The starting design is an antibody Fv that lies against the strands of a DUF6504 domain-containing protein from a Bacillota bacterium. Nothing here is measured: structures and outcomes alike are predictions.

Target: MTHRVNAPIRVICRGKQPVAFSWGGRLYTIVQVIDSWKEMGEWWEKAPEITVYQVMTDDQGLYELHYQAVGRWILYKIYD

Starting design: VH: QVQLQESGGDLVKPGGSLRLSCAASGFNANKLWGNWVRQAPGKGLEWLSSISPDSSTINYADSVKGRFTISRDNAKNSLYLQMNSLRAEDTAVYYCARAVQMTPDNKVLVYWGQGTLVTVSS VL: QSALTQPPSASGSPGQSVTISCTGTSSLIGDNDYVSWYQQHPGKAPKLMIYEVSGLYSGVPDRFSGSKSGNTASLTVSGLQAEDEADYFCSSNTDSGKIVFGGGTKLTVL

Predicted structure:
């Protein structure tokens, strides 16, 4: 039911809310942020806190995006 | 389903006024720029105006500046165009469109309505 | 007269490729990546096809592609199909926050 991608992407935000992302040379528009939460990184790797966004696109796709830092977004997985 | 629905197109006389509305449904358009674009019969697209999500930045094409006023109501998920001092050359289909601001200088029109016809004739 | 110049028409046979040009200035095309392409079928609203010169909008078939060289952007439609018959408009953004459209190209599938 899900596909792990773990790929860097470009995300367009208005304030802190994602409104679109590009992946694989394609632009996806986000129509709904279904849920968001924060996860802590591993302390021994000095990994930062991340913010997770579960989003739906206008073509009804479901995606999990991870915000790690300014300019560092990951498409973590695709839900089928 | 994501939709933009324009309304308010009508036949008006030169010098008259008309107010267009555009309701978004199936998504929250409040984070997107509002835009109006028109197309005269048999002609190309002409951008008219843009308004930022918080209404702090508004731009107009020279052809309509001073006569047309764009506005938005985020509580109603809606965009408006007040058109005054209408002329025959304002006859067109009027589209609302929502843009993603990809960069500060680049807006891309990702959603379009189906258009509403405005006819300005004696 | 638009600041973005497109040929008024283009044509090709099914399965062929067609390229539509959009020529402007360095401030509209050459110095930035603001070019988008919109498809419009008769009686319908425009639809975003290409953003930032070469990116596809989601749901757009891979047979559509975009590029630029100097002050000319190009839309290429390969594997031409009947439903590709439409008007195509390029656009860009000005320094003053305005959007400019090309005059449009009517693509005919023969």
């Amino acid at each position: 039911m899900t596909h792990r991608v773990n790929a860097p992407i470009r995300v367009i935000c208005r304030g802190k809310q994602p409104v679109a992302f590009s992946w694989g040379g394609r632009l996806y528009t986000i129509v709904q942020v279904i849920d968001s939460w924060k996860e802590m990184g591993e302390w021994w790797e000095k990994a930062p806190e991340i913010t997770v966004y579960q989003v739906m696109t206008d073509d009804q796709g479901l995606y999990e995006l991870h915000y790690q830092a300014v300019g560092r977004w990951i498409l973590y997985k695709i839900y089928d | 389903q994501v939709q933009l629905q324009e309304s308010g197109g009508d036949l008006v006389k030169p010098g008259g006024s008309l107010r267009l509305s555009c309701a978004a449904s199936g998504f929250n358009a409040n984070k997107l720029w509002g835009n109006w674009v028109r197309q005269a019969p048999g002609k190309g697209l002409e951008w008219l105006s843009s308004i930022s999500p918080d209404s702090s930045t508004i731009n107009y094409a020279d052809s309509v500046k001073g006569r047309f006023t764009i506005s938005r109501d985020n509580a109603k998920n809606s965009l408006y165009l007040q058109m005054n001092s209408l002329r025959a050359e304002d006859t067109a289909v009027y589209y609302c469109a929502r843009a993603v601001q990809m960069t500060p200088d680049n807006k891309v029109l990702v959603y379009w309505g189906q258009g509403t016809l405005v006819t300005v004739s004696s | 007269q638009s600041a973005l110049t497109q040929p008024p028409s283009a044509s090709g046979s099914p399965g062929q490729s067609v390229t539509i040009s959009c020529t402007g200035t360095s401030s509209l095309i050459g110095d930035n990546d603001y070019v988008s392409w919109y498809q419009q079928h008769p009686g319908k609203a425009p639809k975003l096809m290409i953003y930032e010169v070469s990116g596809l909008y989601s749901g757009v078939p891979d047979r559509f592609s975009g590029s630029k060289s100097g002050n000319t952007a190009s839309l290429t439609v390969s594997g031409l199909q009947a439903e590709d018959e439409a008007d195509y408009f390029c656009s860009s953004n000005t320094d003053s926050g305005k959007i400019v459209f090309g005059g449009g190209t009517k693509l005919t599938v023969l």

Numbering is sequential along each chain, and binder residues are marked heavy or light. Light Leu56 and Ser58 in CDR-L2 pair with the target backbone at Gly25 and Leu27, while heavy Val100 and Met102 in CDR-H3 cover target Ile12. Heavy Asp54, light Glu52 and light Asp62 form salt bridges with target Arg14, Arg10 and Arg26, respectively.

## Candidate 1

Heavy Pro53Asp replaces a proline resting on target Arg14, and heavy Pro104Glu one with no stable target contact. The binder with both is predicted to be a stronger hit and becomes the parent sequence. Heavy Asp53 takes over the salt bridge to target Arg14 from heavy Asp54, and heavy Gln101 gains a hydrogen bond to that arginine. Better charge pairing may explain the gain, though neither replacement is tested alone.

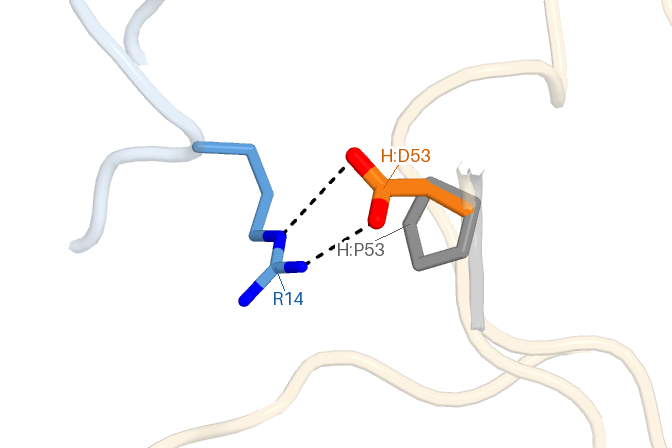
Heavy Pro53Asp beside target Arg14, with the old side chain gray, the new one orange and the target blue. Only one of the repeated predictions is pictured each time, with dashes for its possible hydrogen bonds; the discussion ignores those that don't recur across predictions.

## Candidate 2

Heavy Asp53Glu lengthens the acid paired with target Arg14, and heavy Val110Lys replaces a valine against target Thr29. With these, the binder is expected to bind far worse than the parent sequence. No reliable pose emerges, so the cause stays open.

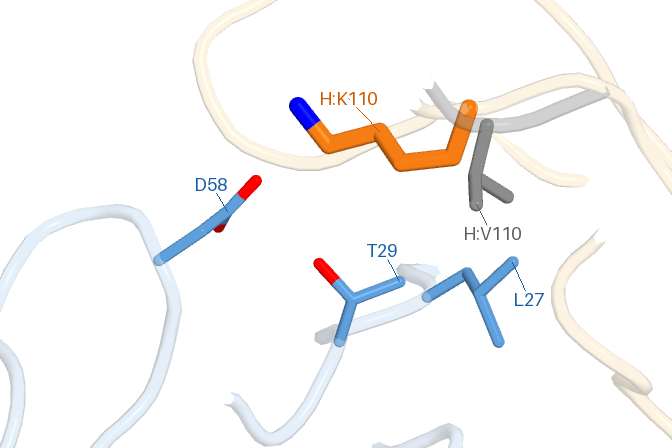
Heavy Val110Lys overlaid on the parent pose, near target Leu27, Thr29 and Asp58.

## Candidate 3

Light Gly55Arg replaces a glycine that grazes target Gly25. Of parent sequence and variant, the better predicted binder is by far the parent. The variant cannot be placed with confidence; arginine may crowd the loop or repel nearby target arginines.

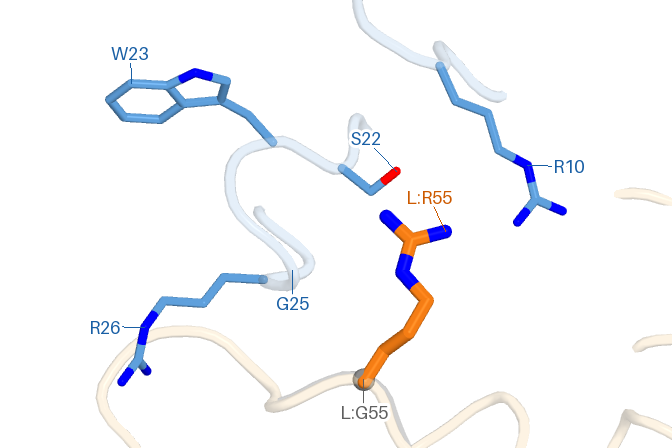
Light Gly55Arg overlaid on the parent pose, near target Arg10, Gly25 and Arg26.

## Candidate 4

Light Tyr57Val removes a tyrosine hydrogen-bonded to target Thr29 and Asp58, and light Ser58Phe a serine touching target Leu27 and Tyr28. Should the binder carry both, its predicted affinity falls steeply. Its position becomes uncertain, and either replacement could be responsible.

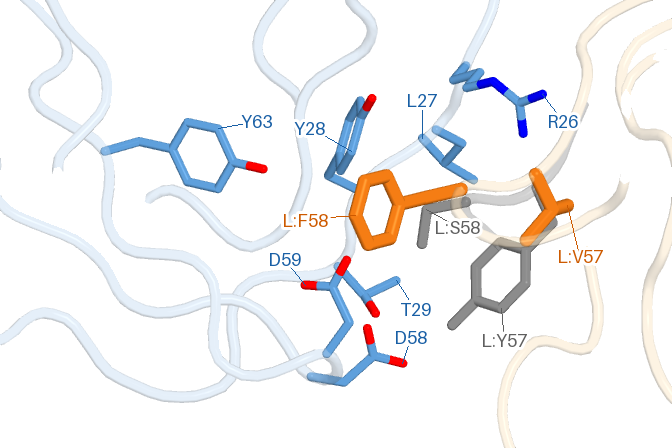
Light Tyr57Val and Ser58Phe overlaid on the parent pose, near target Leu27, Tyr28, Thr29 and Asp58.

## Candidate 5

Heavy Lys31Asp alters a contact with target Arg14 and Gln17, heavy Val100Arg one with Ile12 and Ala20, and light Leu56Ile a backbone partner of Gly25 and Leu27. The binder with all three is modelled as a far weaker hit than the parent sequence. It finds no convincing pose, and forcing arginine onto a nonpolar patch is one possible cause.

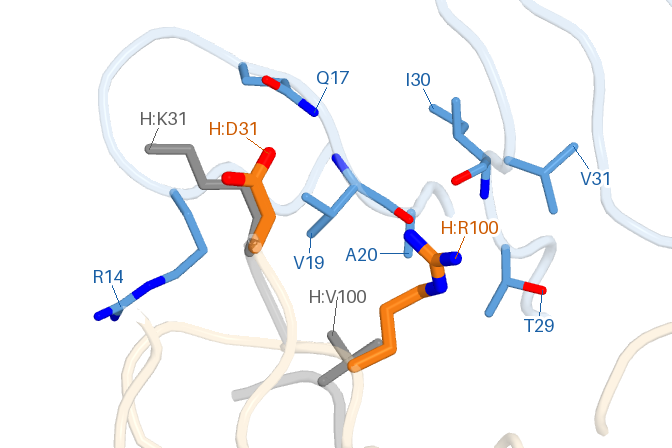
Heavy Val100Arg and Lys31Asp overlaid on the parent pose, near target Arg14, Gln17 and Ala20.

## Candidate 6

Light Ser58Phe now comes alone, replacing the serine that pairs with the backbone of target Leu27 and leans on Tyr28. The binder ends up binding far worse in the prediction. This replacement alone therefore suffices for a large loss, but there is no dependable pose to explain why.

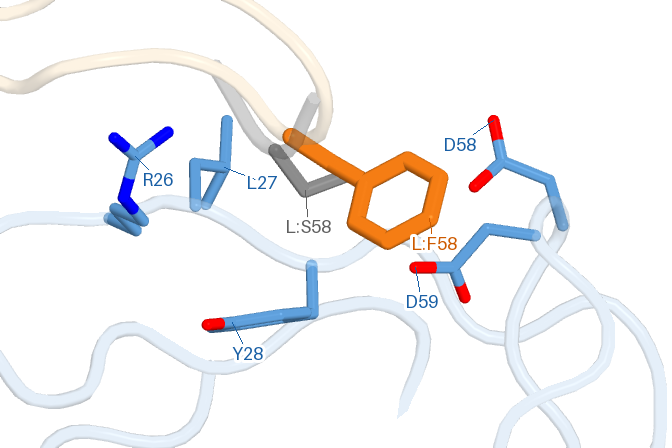
Light Ser58Phe overlaid on the parent pose, near target Leu27, Tyr28 and Asp59.

## Candidate 7

Heavy Asp53Leu and light Glu52Asp change the acids bridging to target Arg14 and Arg10, respectively. Between parent sequence and variant, the computation strongly favors the parent. The variant's placement is unresolved; removing one charge and shortening the other's reach may cost both bridges.

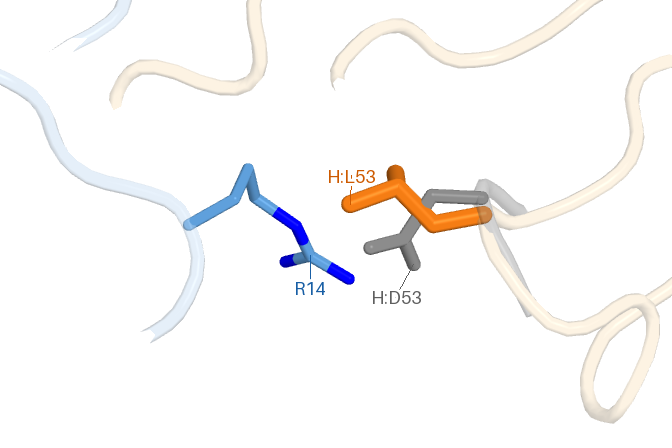
Heavy Asp53Leu overlaid on the parent pose, beside target Arg14.

## Candidate 8

Heavy Lys31Gln changes a contact with target Arg14 and Gln17, heavy Met102Tyr the packing against Ile12 and Leu27, and light Glu52Gly the bridge to Arg10. If the binder carries these, its expected affinity drops sharply. No trustworthy pose results, and the three effects cannot be separated.

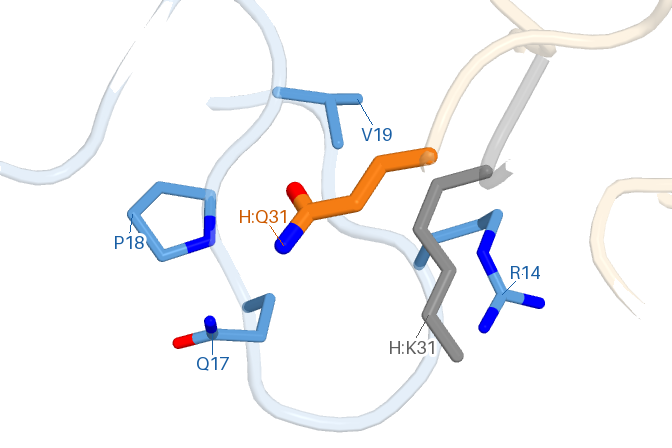
Heavy Lys31Gln near target Arg14, Gln17 and Val19.

## Candidate 9

Heavy Lys31Leu replaces the CDR-H1 lysine lying against target Arg14 and Gln17. The binder with leucine is a stronger predicted hit and becomes the parent sequence. Leucine keeps both contacts and adds target Val19, although heavy Gln101 loses its hydrogen bond. It probably improves nonpolar packing while removing a positive charge beside an arginine.

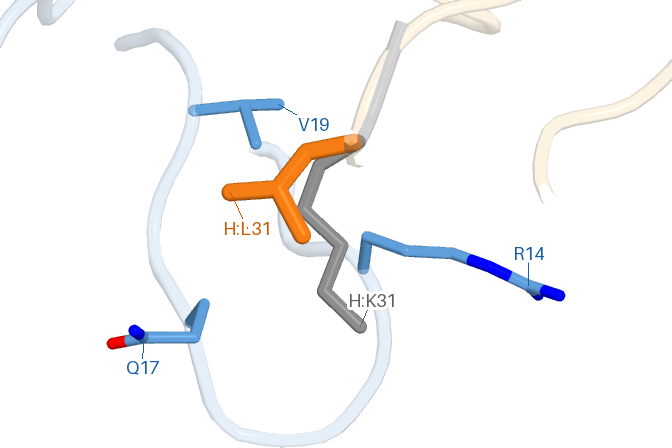
Heavy Lys31Leu among target Arg14, Gln17 and Val19.

## Candidate 10

Heavy Leu31Asn puts an amide where leucine meets target Arg14, Gln17 and Val19. With asparagine, the modelled binder ends up binding worse. The contact with target Gln17 disappears, and a polar group likely suits Val19 less well.

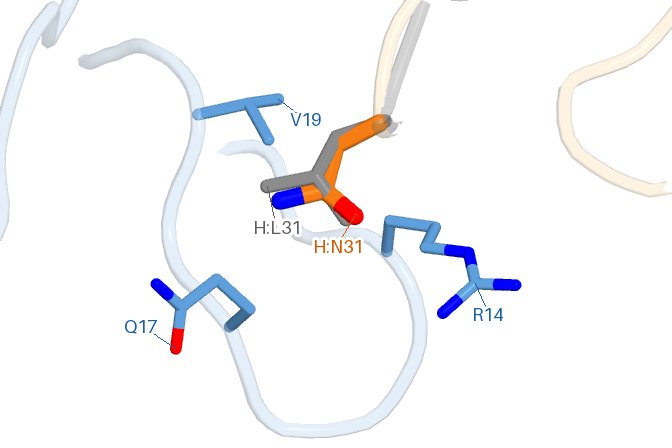
Heavy Leu31Asn among target Arg14, Gln17 and Val19.

## Candidate 11

Heavy Gln101Glu replaces a glutamine that brushes target Ile12, while heavy Ala29Leu and Leu109Met change residues without lasting target contacts. Of the two designs, the better predicted binder is the variant, which becomes the parent sequence. Heavy Glu101 forms a salt bridge with target Arg14, a plausible but unisolated source of the gain. Heavy Phe27 also reaches target Met56, and heavy Tyr111 moves its hydrogen bond from target Thr29 to Asp58. Its ring now packs against Thr29 in place of heavy Val110 and light Tyr57.

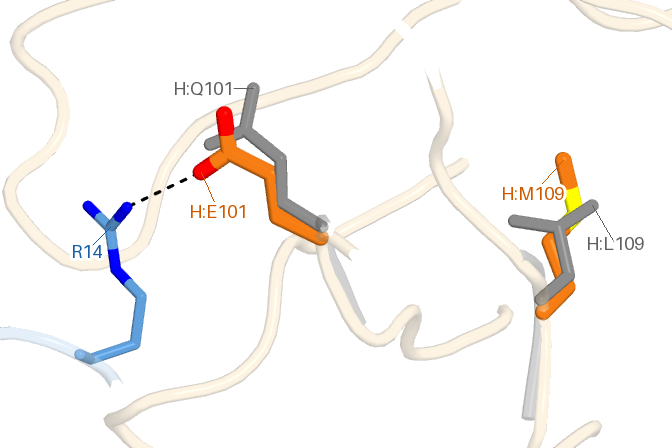
Heavy Gln101Glu and Leu109Met, shown with target Arg14.

## Candidate 12

Light Tyr57Trp enlarges a residue that rests on target Leu27 and hydrogen-bonds to Thr29, Asp58 and, through its backbone, Arg26. Should the binder carry tryptophan, its computed affinity falls. The new ring touches target Leu27, Thr29 and Asp58 but those bonds vanish, suggesting that packing cannot substitute for them.

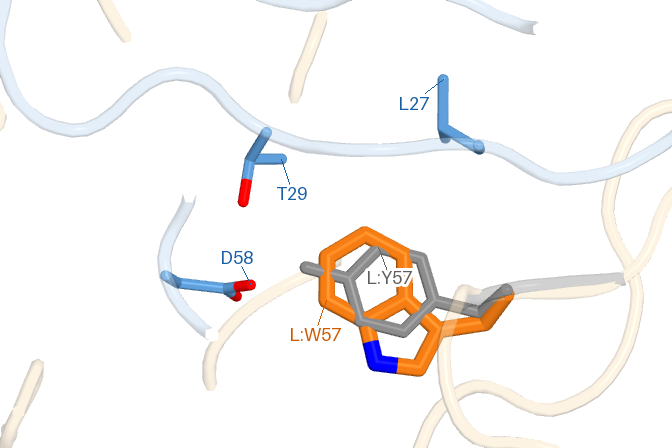
Light Tyr57Trp near target Leu27, Thr29 and Asp58.

## Candidate 13

Heavy Tyr111Pro removes the ring lying on target Thr29 and Asp58. The binder with proline is predicted to be a weaker hit than the parent sequence. Proline makes no sustained target contact, and packing shifts elsewhere in the heavy chain. Losing the ring probably matters, and proline may also distort the loop.

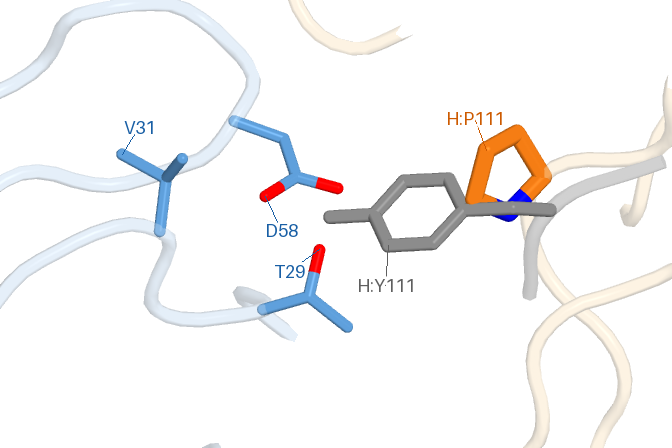
Heavy Tyr111Pro near target Thr29, Val31 and Asp58.

## Candidate 14

Heavy Leu31Trp alters the packing against target Arg14, Gln17 and Val19, light Glu52Asp the bridge to Arg10, and light Leu56Glu a contact with Arg26. With this set, the binder is expected to bind far worse. Heavy Trp31 keeps its neighbors and light Glu56 adds a salt bridge to target Arg26, but light Asp52 loses Arg10. The shorter acid, shared with candidate 7, is a suspect, though never tested alone.

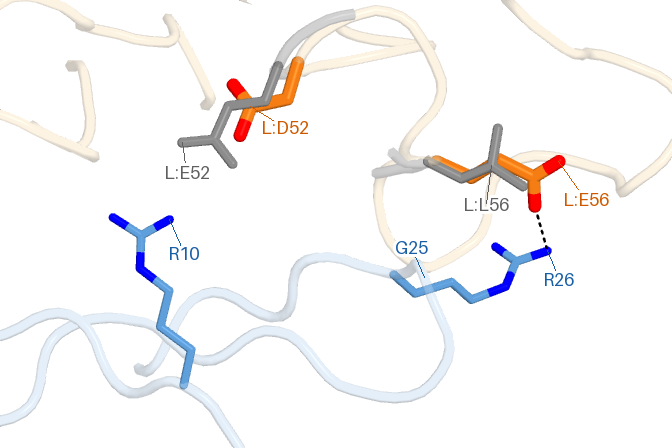
Light Leu56Glu and Glu52Asp near target Arg10, Gly25 and Arg26.

## Candidate 15

Heavy Tyr111Arg and light Tyr57Val replace both tyrosines facing target Thr29 and Asp58. Of parent sequence and variant, the better modelled binder is the parent. Heavy Arg111 only skims target Asp58, light Val57 retains just its backbone bond, and heavy Glu101 loses its salt bridge. The missing rings likely contribute to the loss.

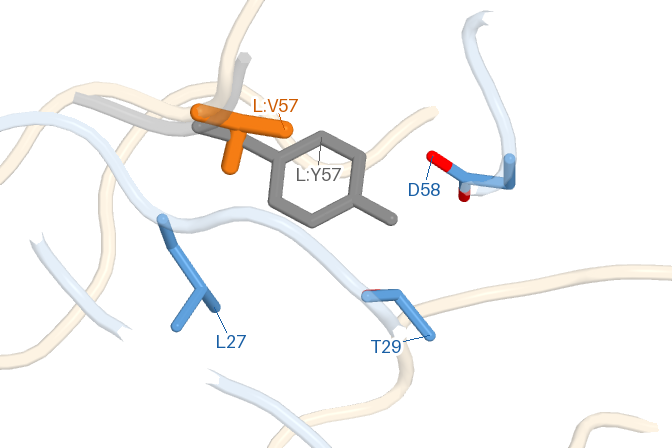
Light Tyr57Val near target Leu27, Thr29 and Asp58.

## Candidate 16

Heavy Tyr111Phe changes a hydrogen-bond partner of target Asp58, and light Ser58Tyr the serine against target Leu27 and Tyr28. If the binder carries both, its predicted affinity holds about steady, and the parent sequence stays. Heavy Phe111 loses the bond but extends its packing to target Val31, while light Tyr58 keeps the backbone pairing and bonds to target Asp58 and Asp59. Those bonds might explain why tyrosine fares unlike phenylalanine at light 58, though the surrounding sequence differs too.

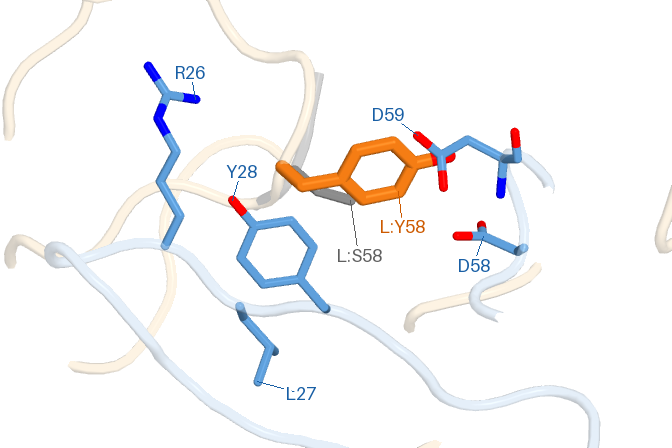
Light Ser58Tyr near target Leu27, Tyr28, Asp58 and Asp59.

## Candidate 17

Light Tyr51Phe takes the hydroxyl off a framework ring touching target Arg26 and Leu27. The binder with phenylalanine is computed to be a comparable hit, and the parent sequence is kept. Both contacts persist, so the ring appears to be what counts.

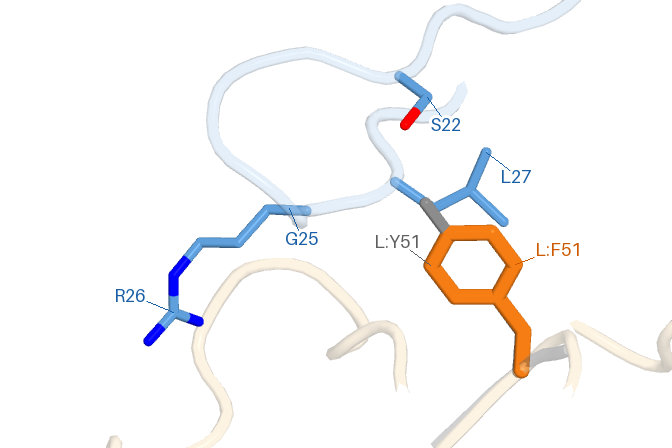
Light Tyr51Phe near target Arg26 and Leu27.

## What the predictions favor

The best design is candidate 11, predicted to bind far better than the start. It carries heavy Ala29Leu, Lys31Leu, Pro53Asp, Gln101Glu, Pro104Glu and Leu109Met.

Final design: VH: QVQLQESGGDLVKPGGSLRLSCAASGFNLNLLWGNWVRQAPGKGLEWLSSISDDSSTINYADSVKGRFTISRDNAKNSLYLQMNSLRAEDTAVYYCARAVEMTEDNKVMVYWGQGTLVTVSS VL: QSALTQPPSASGSPGQSVTISCTGTSSLIGDNDYVSWYQQHPGKAPKLMIYEVSGLYSGVPDRFSGSKSGNTASLTVSGLQAEDEADYFCSSNTDSGKIVFGGGTKLTVL

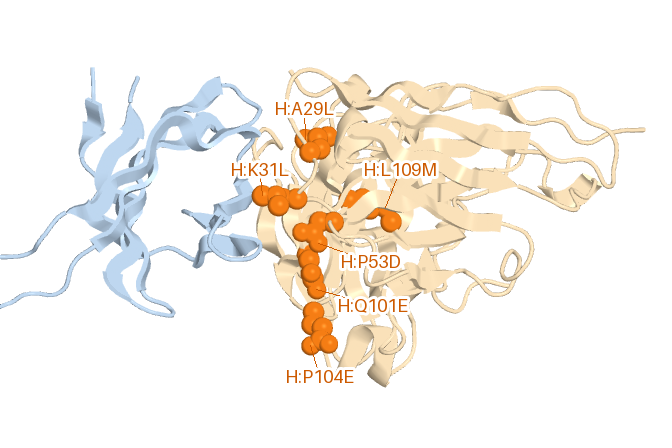
The final complex, with the target pale blue, the binder pale orange and side chains changed from the start as orange spheres.

The predictions favor acids facing the target's arginines: heavy Asp53 and Glu101 at Arg14, light Glu52 at Arg10 and light Asp62 at Arg26, although none is varied alone. Leucine outperforms lysine and asparagine at heavy 31, and nonpolar heavy Val100 and Met102 cover target Ile12. Light 56 and 58 supply backbone pairing, with a hydrogen-bonding tyrosine preferred between them. Heavy 111 and light 51 appear to suit either tyrosine or phenylalanine.

The predictions disfavor arginine at light 55, tryptophan at light 57, phenylalanine at light 58 and proline at heavy 111. Less certainly, they argue against shortening light Glu52 or placing a charge on the target's nonpolar patch.